# Fitting a nanobody to a Streptomyces acyl carrier protein

The surface this nanobody covers on a Streptomyces acyl carrier protein is mostly helical, with adjoining loops, and it mixes hydrophobic side chains with polar and charged ones. All structures and binding effects here, however plausible, are computed rather than measured.

Target: MSRTEKIQQYIEERFLVEFGGDLDADTDLFKAGVIDSFGYIQLMNFLEDEFAFQMDEADILTDVFVSLSSIDDFVARKLAEPNPR

Starting nanobody: EVQLVESGGGLVQAGGSLRLSCAASGFTVSDSSLGWYRQAPGKQRVVVASINPGGGTYYSNSVKGRFTISRDNAKNTVYLQMNSLKPEDTAVYYCAKEGLIYDGDRLAIYLYWGQGTQVTVSS

Predicted starting complex, target first:
């Protein structure tokens, strides 16, 4: 599965929603009531494990990625960083 | 003013059980997402379980099947029932309440914390 598909599938399964109807890639998932702060922290933990990168919890709470597209863009940037040994 | 007071921690043998309580004031527990975090010695604070206003719950993989989060709206209190405790469950346990801060289109998460309660599981 693609990066985007893995992220989307996690959100759909964890929060019991489906994209493609009333939810699209740019929908604010907090305002839509799909995700809360604890779910977001769990999502960030999933991203670290699935895509093998690390992030500081304090940094991710300061400017929250509220949509599938913004989460996907964030992960894409982390994976584009120099490949450490 | 939002206040969270944890209680129920202590020393317990492996395989034992404890029930943690988080008494809330300054808000109604059924109107907010609340959760339990823990911090083991030398480790960062991590989420263990949460409950949202609709009653949906989440558990980390390390505690799923052993811990149960619940709430008593009449007492404005959230609980963590911890069964089949293991030495690796040893940590300070914190109750937390979600706070969301919007500044225009920007969102920040601010968590309100209790003081913590120590849980020690001996082998």
């Amino acid at each position: 599965m693609s990066r985007t598909e893995k992220i989307q599938q996690y959100i759909e399964e964890r929060f019991l929603v489906e994209f493609g109807g009333d939810l699209d890639a740019d929908t604010d998932l907090f305002k839509a009531g799909v995700i809360d702060s604890f779910g977001y922290i769990q999502l960030m933990n999933f991203l670290e494990d699935e895509f093998a990168f690390q992030m500081d919890e304090a940094d991710i709470l300061t400017d929250v990625f509220v949509s599938l597209s913004s989460i996907d863009d964030f992960v894409a940037r982390k994976l584009a960083e120099p490949n450490p040994r | 003013e939002v206040q969270l007071v944890e209680s129920g921690g202590g020393l317990v043998q492996a395989g034992g059980s404890l029930r943690l309580s988080c008494a809330a004031s300054g808000f109604t527990v059924s109107d907010s997402s609340l959760g339990w975090y823990r911090q083991a010695p030398g480790k960062q604070r991590v989420v263990v379980a949460s409950i949202n206003p609709g009653g949906g719950t989440y558990y980390s993989n390390s505690v799923k099947g052993r811990f149960t989060i619940s709430r008593d709206n009449a007492k404005n209190t959230v609980y963590l029932q911890m069964n089949s405790l293991k030495p690796e469950d040893t940590a300070v346990y914190y109750c937390a309440k979600e706070g969301l801060i919007y500044d225009g289109d920007r969102l920040a998460i601010y968590l309100y914390w209790g003081q913590g309660t120590q849980v020690t599981v001996s082998s």

Numbering is sequential along each chain, with no antibody scheme. The binder's CDR3 loop meets target F30, S37 and the stretch around T62, while residues from all three CDRs and the framework gather around target F38. Each mutant is built on and compared with the template, the best design so far.

## L107V

Binder L107, in CDR3, rests against target F30, V64 and V66 and shares a backbone hydrogen bond with V64. Does L107V strengthen the binder's hold?

Result: No, predicted binding gets weaker. The mutant cannot be placed reliably, but valine may be too short to reach across this hydrophobic patch.

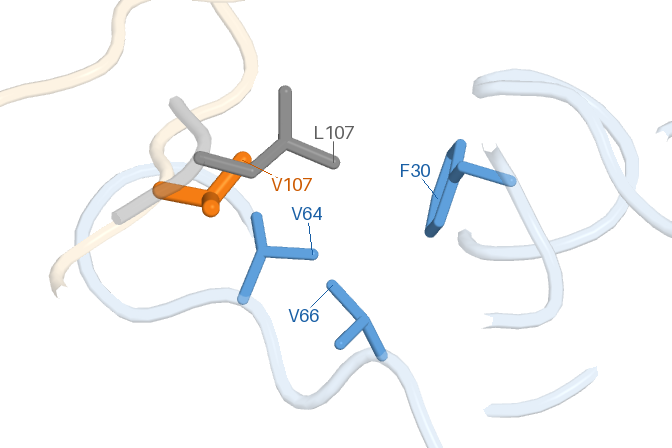
L107V, with the old side chain in gray, the new one in orange and target F30, V64 and V66 in blue. Dashes in these pictures mark polar contacts in a single prediction; the text goes by what most predictions agree on, which may be fewer bonds.

## S50L

Binder S50, in CDR2, touches target F38. Would S50L leave the target more firmly bound?

Result: No, less firmly, by prediction. The new contacts are uncertain, though leucine may crowd the space the target's ring needs.

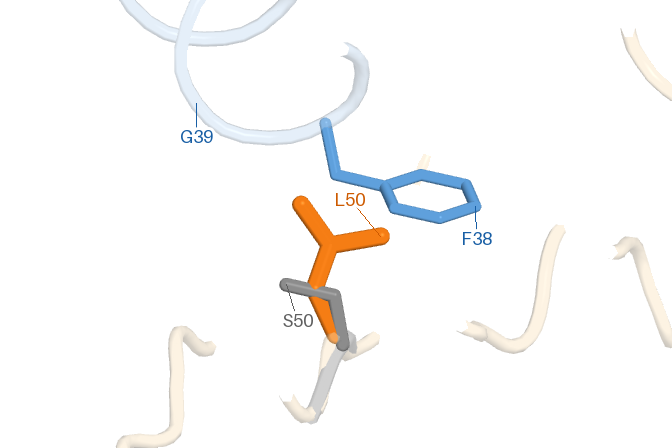
S50L overlaid on the template's pose, with target F38 and G39.

## A108H

Binder A108, in CDR3, sits against target T62. Were the binder to carry A108H, how would it fare?

Result: Likely worse than the template. No dependable arrangement emerges, and a bulky, polar ring may simply fit poorly here.

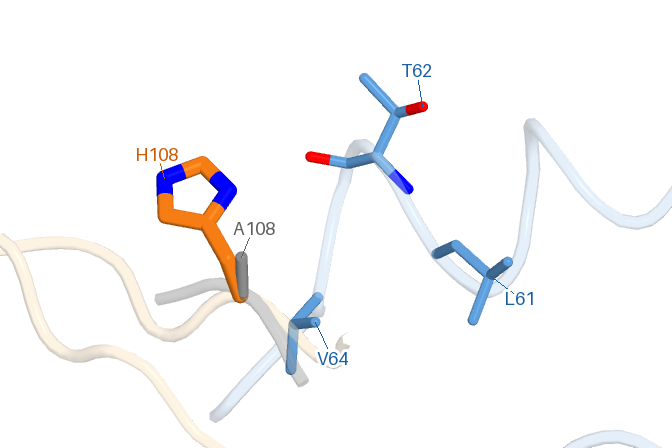
A108H beside target L61, T62 and V64.

## L107F

Binder L107 still lies against target F30, V64 and V66. Does the aromatic substitution L107F tighten the grip?

Result: No, modelled binding weakens, and the geometry is unclear. Since both a smaller and a larger side chain lose, the patch seems to prefer leucine's size and shape.

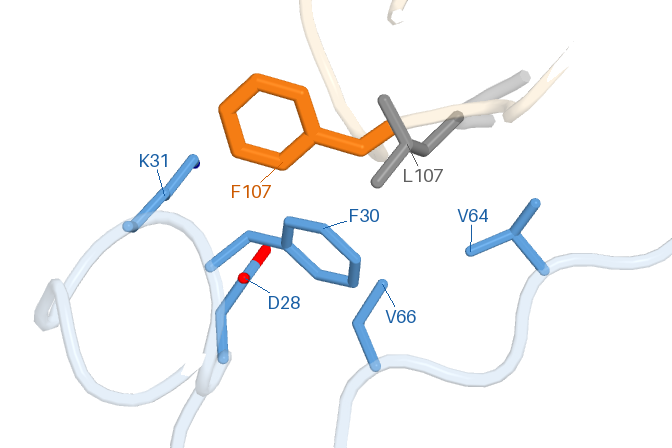
L107F with target D28, F30, K31, V64 and V66.

## Y102Q

Binder Y102, in CDR3, leans on target K31. Is the target held more firmly with Y102Q?

Result: No, the predicted hold is looser. There is no trustworthy structure to inspect, but glutamine may miss the broad contact a ring offers lysine's carbon chain.

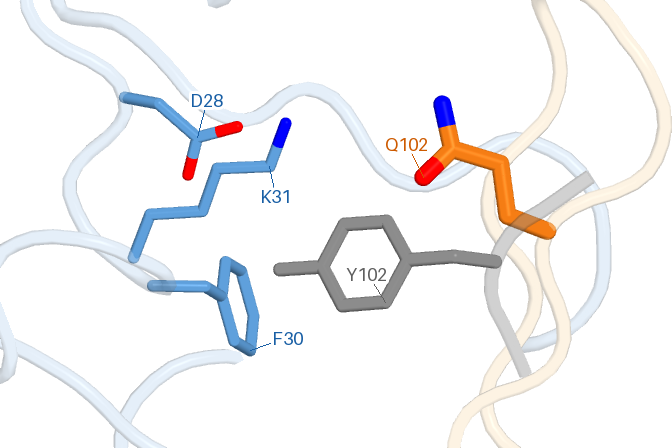
Y102Q near target D28, F30 and K31.

## I109V

Binder I109, in CDR3, nestles among target F30, S37, Y40, L61 and V64, with a backbone hydrogen bond to L61. How would I109V fare?

Result: Likely worse than the template. Its placement is uncertain, but removing even one carbon could leave this largely hydrophobic pocket underfilled.

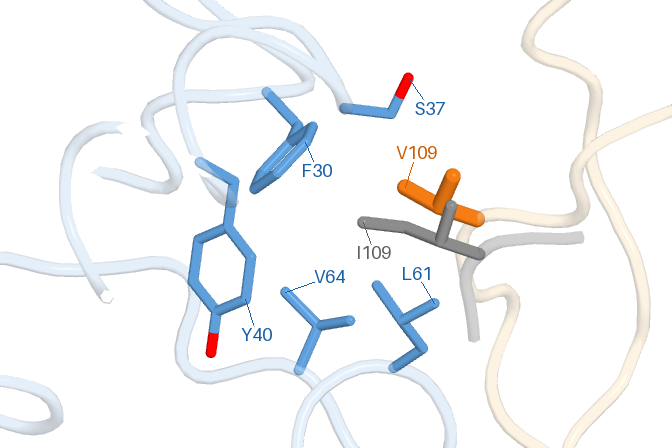
I109V overlaid on the template's pose, with target F30, S37, Y40, L61 and V64.

## L100I

Binder L100, in CDR3, contacts target F30. Does L100I strengthen binding?

Result: No, computed binding gets weaker, with no reliable contacts to explain why. The two residues are the same size, so the position of the branch probably matters.

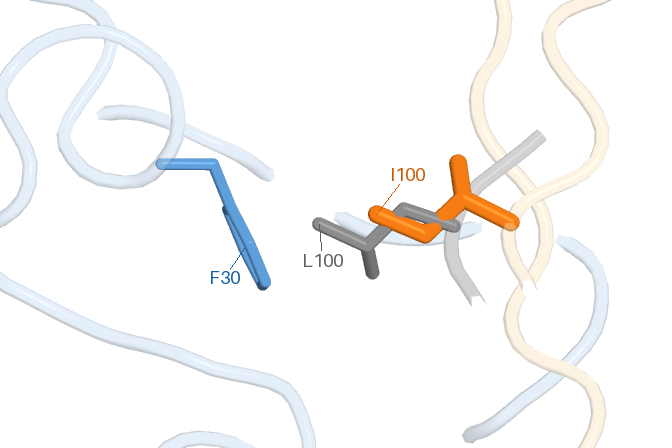
L100I next to target F30.

## L111F

Binder L111, in CDR3, touches target F38. Would L111F leave the target more firmly bound?

Result: Yes, more firmly in the prediction, and L111F joins the template. The new ring keeps the F38 contact and also reaches target S37 and I41, probably covering more of the helix than leucine can.

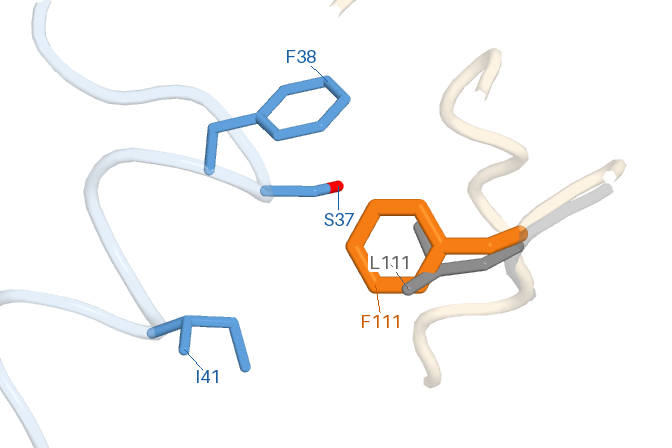
L111F with target S37, F38 and I41.

## G35M

Binder G35, in CDR1, only grazes target F38. Were the binder to carry G35M, how would it compare?

Result: Likely worse than the template. The mutant has no convincing docked position; perhaps glycine leaves room for F38 that methionine takes away.

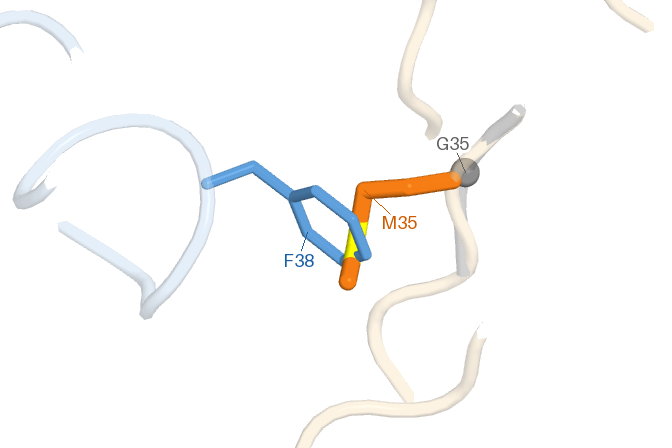
G35M overlaid on the template's pose, with target F38.

## Y58Q

Binder Y58, in CDR2, rests on target Q42 in the current template. Does Y58Q improve the hold?

Result: No, predicted binding gets much weaker. The contacts cannot be read with confidence, but a flexible, polar amide may be a poor replacement for the ring's nonpolar surface.

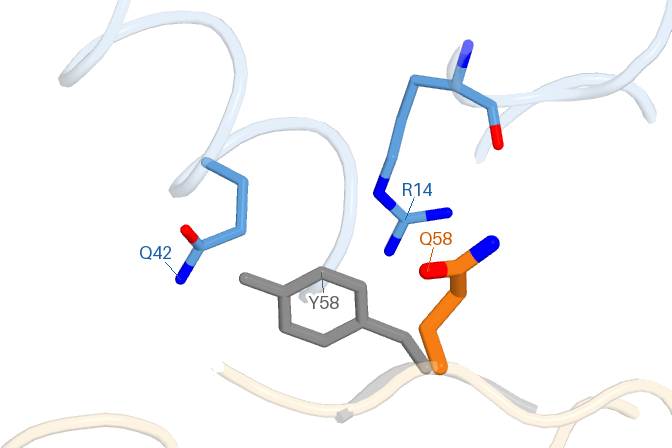
Y58Q overlaid on the template's pose, with target R14 and Q42.

## A108I

Binder A108 offers only a methyl group to target T62. Is the target bound more firmly with A108I?

Result: Yes, modelled binding is firmer, and A108I is carried forward. Isoleucine still touches T62, and binder R106 gains a hydrogen bond to that residue's backbone. Unlike histidine, isoleucine branches at its beta carbon, next to the backbone, which may steady the loop in an extended shape.

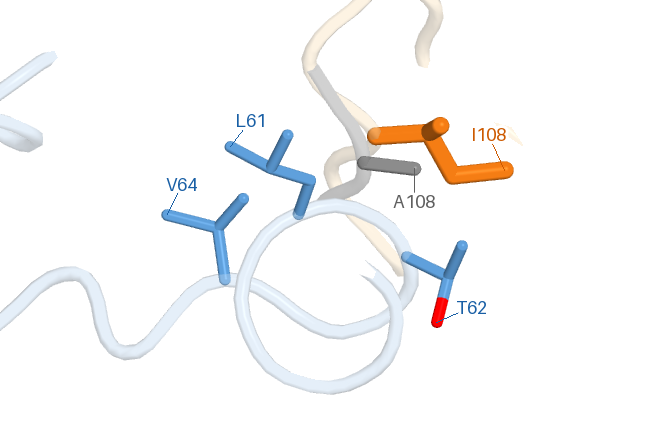
A108I beside target L61, T62 and V64.

## E98D

Binder E98, in CDR3, touches target S37 and hydrogen bonds to its side chain and backbone, but sits near the like charge of target D36. How would E98D fare?

Result: Likely on par with the template, so E98 stays. Aspartate avoids the close charge and keeps the side-chain bond to S37, but loses the backbone bond. Packing also lapses between binder S33 and target D36, and between binder L100 and target F30. Gains and losses plausibly cancel.

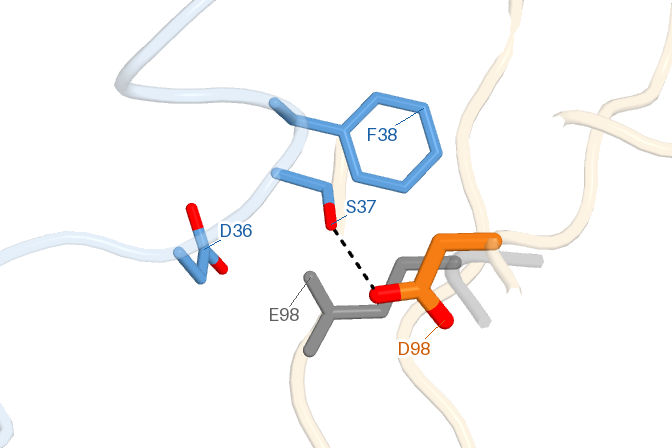
E98D with target D36, S37 and F38.

## Y58L

Binder Y58 now lies against both R14 and Q42 of the target. Does Y58L strengthen binding?

Result: Yes, predicted binding is far stronger, and Y58L enters the template. Leucine keeps the R14 contact, the backbone of binder Y59 gains a hydrogen bond to R14, and binder V47 meets target Q42. A compact side chain that is nonpolar, unlike glutamine, may let this edge settle closer, even though binder K64 now approaches R14's like charge.

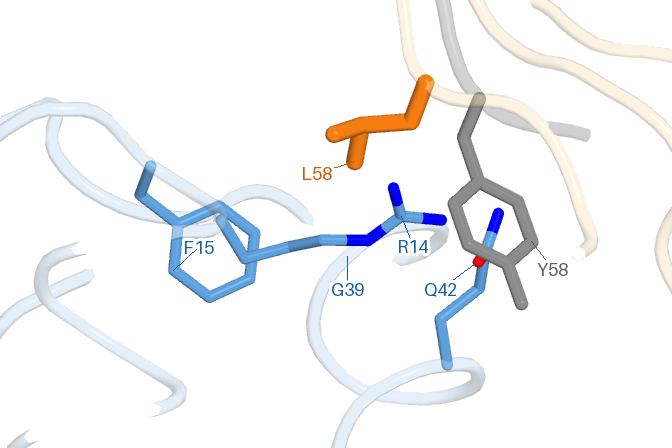
Y58L with target R14, F15, G39 and Q42.

## I108T

Binder I108 sits against target T62. Would I108T leave the target more firmly bound?

Result: No, about as firmly by prediction, so I108 stays. Threonine only brushes target L61 through V64, while binder L107 gains a backbone hydrogen bond with target D63. Threonine is also beta-branched, suggesting that loop shape counts for more here than hydrophobic contact.

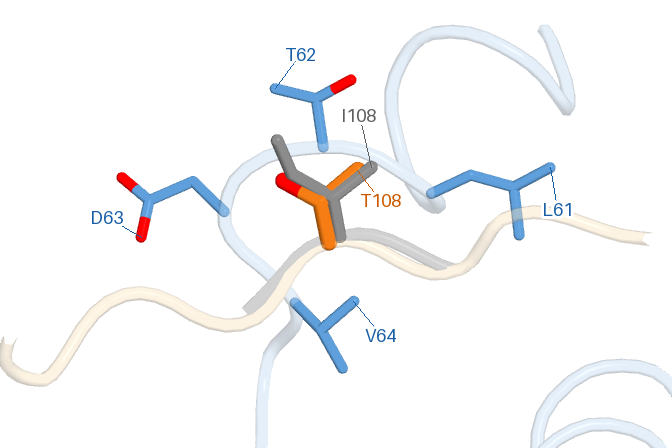
I108T beside target L61, T62, D63 and V64.

## S33G

Binder S33, in CDR1, touches target D36 and F38 and hydrogen bonds to D36. Were the binder to carry S33G, how would it fare?

Result: Likely far worse than the template. Glycine loses the hydrogen bond and scarcely reaches F38. The serine hydroxyl probably gives D36's charge a valuable partner at the interface.

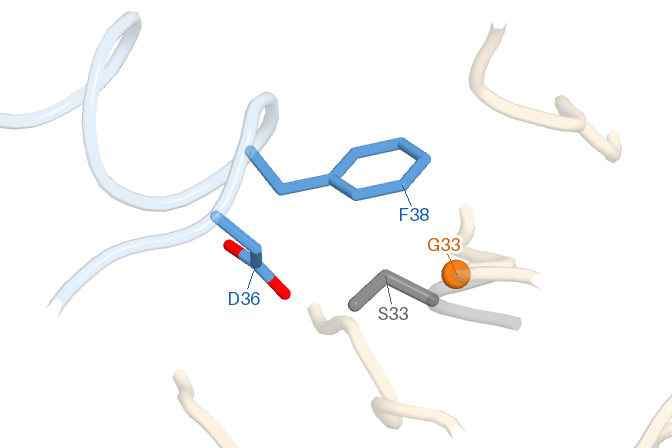
S33G with target D36 and F38.

## L58I

Binder L58 rests on target R14. Does L58I tighten the hold?

Result: No, computed binding gets much weaker. Isoleucine touches target R14 and F15, while binder R106 loses its packing against target D63. These contacts hardly explain so large a drop, though branching near the backbone may fit badly here.

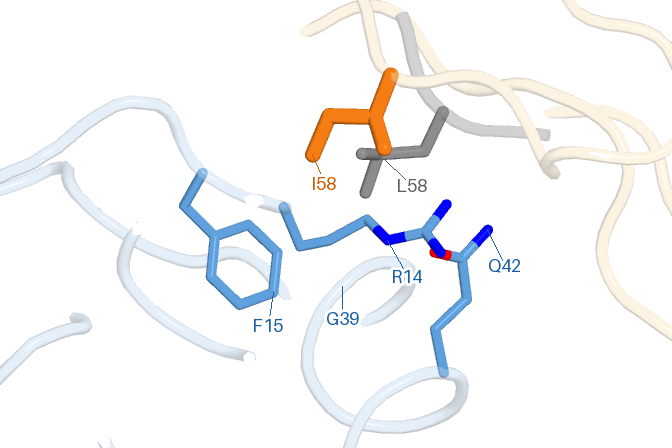
L58I with target R14, F15, G39 and Q42.

## The best design

The top-ranked design carries Y58L, A108I and L111F. It is predicted to bind far better than the start, with a confidently modelled interface.

Final nanobody: EVQLVESGGGLVQAGGSLRLSCAASGFTVSDSSLGWYRQAPGKQRVVVASINPGGGTLYSNSVKGRFTISRDNAKNTVYLQMNSLKPEDTAVYYCAKEGLIYDGDRLIIYFYWGQGTQVTVSS

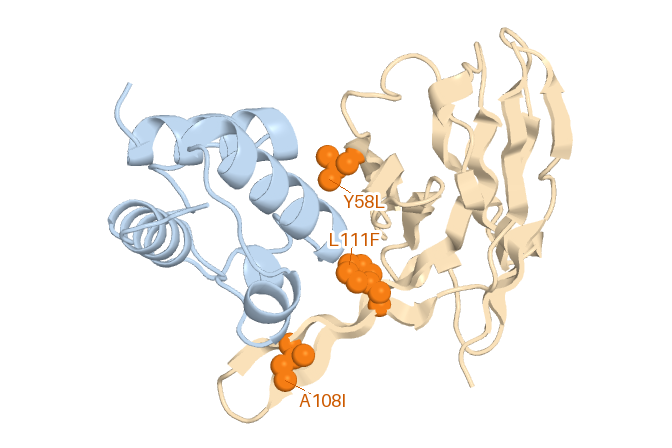
The final complex, with the target in pale blue, the binder in pale orange and the Y58L, A108I and L111F side chains as orange spheres.

## What this target wants

The predictions favor closely fitted hydrophobic side chains in CDR3: binder L100, L107 and I109 around target F30, and binder F111 against target S37, F38 and I41. They prefer binder Y102 beside target K31, a beta-branched residue at binder 108, and leucine at binder 58 against target R14.

Among polar contacts, they favor keeping binder S33 bonded to target D36, with either glutamate or aspartate at binder 98 reaching target S37.

On the binder, they argue against bulk at 35 and 50, histidine at 108, and especially glycine at 33 or glutamine or isoleucine at 58. Even conservative substitutions at 100, 107 and 109 weaken predicted binding, so hydrophobic residues should be chosen for their shape as well as their size.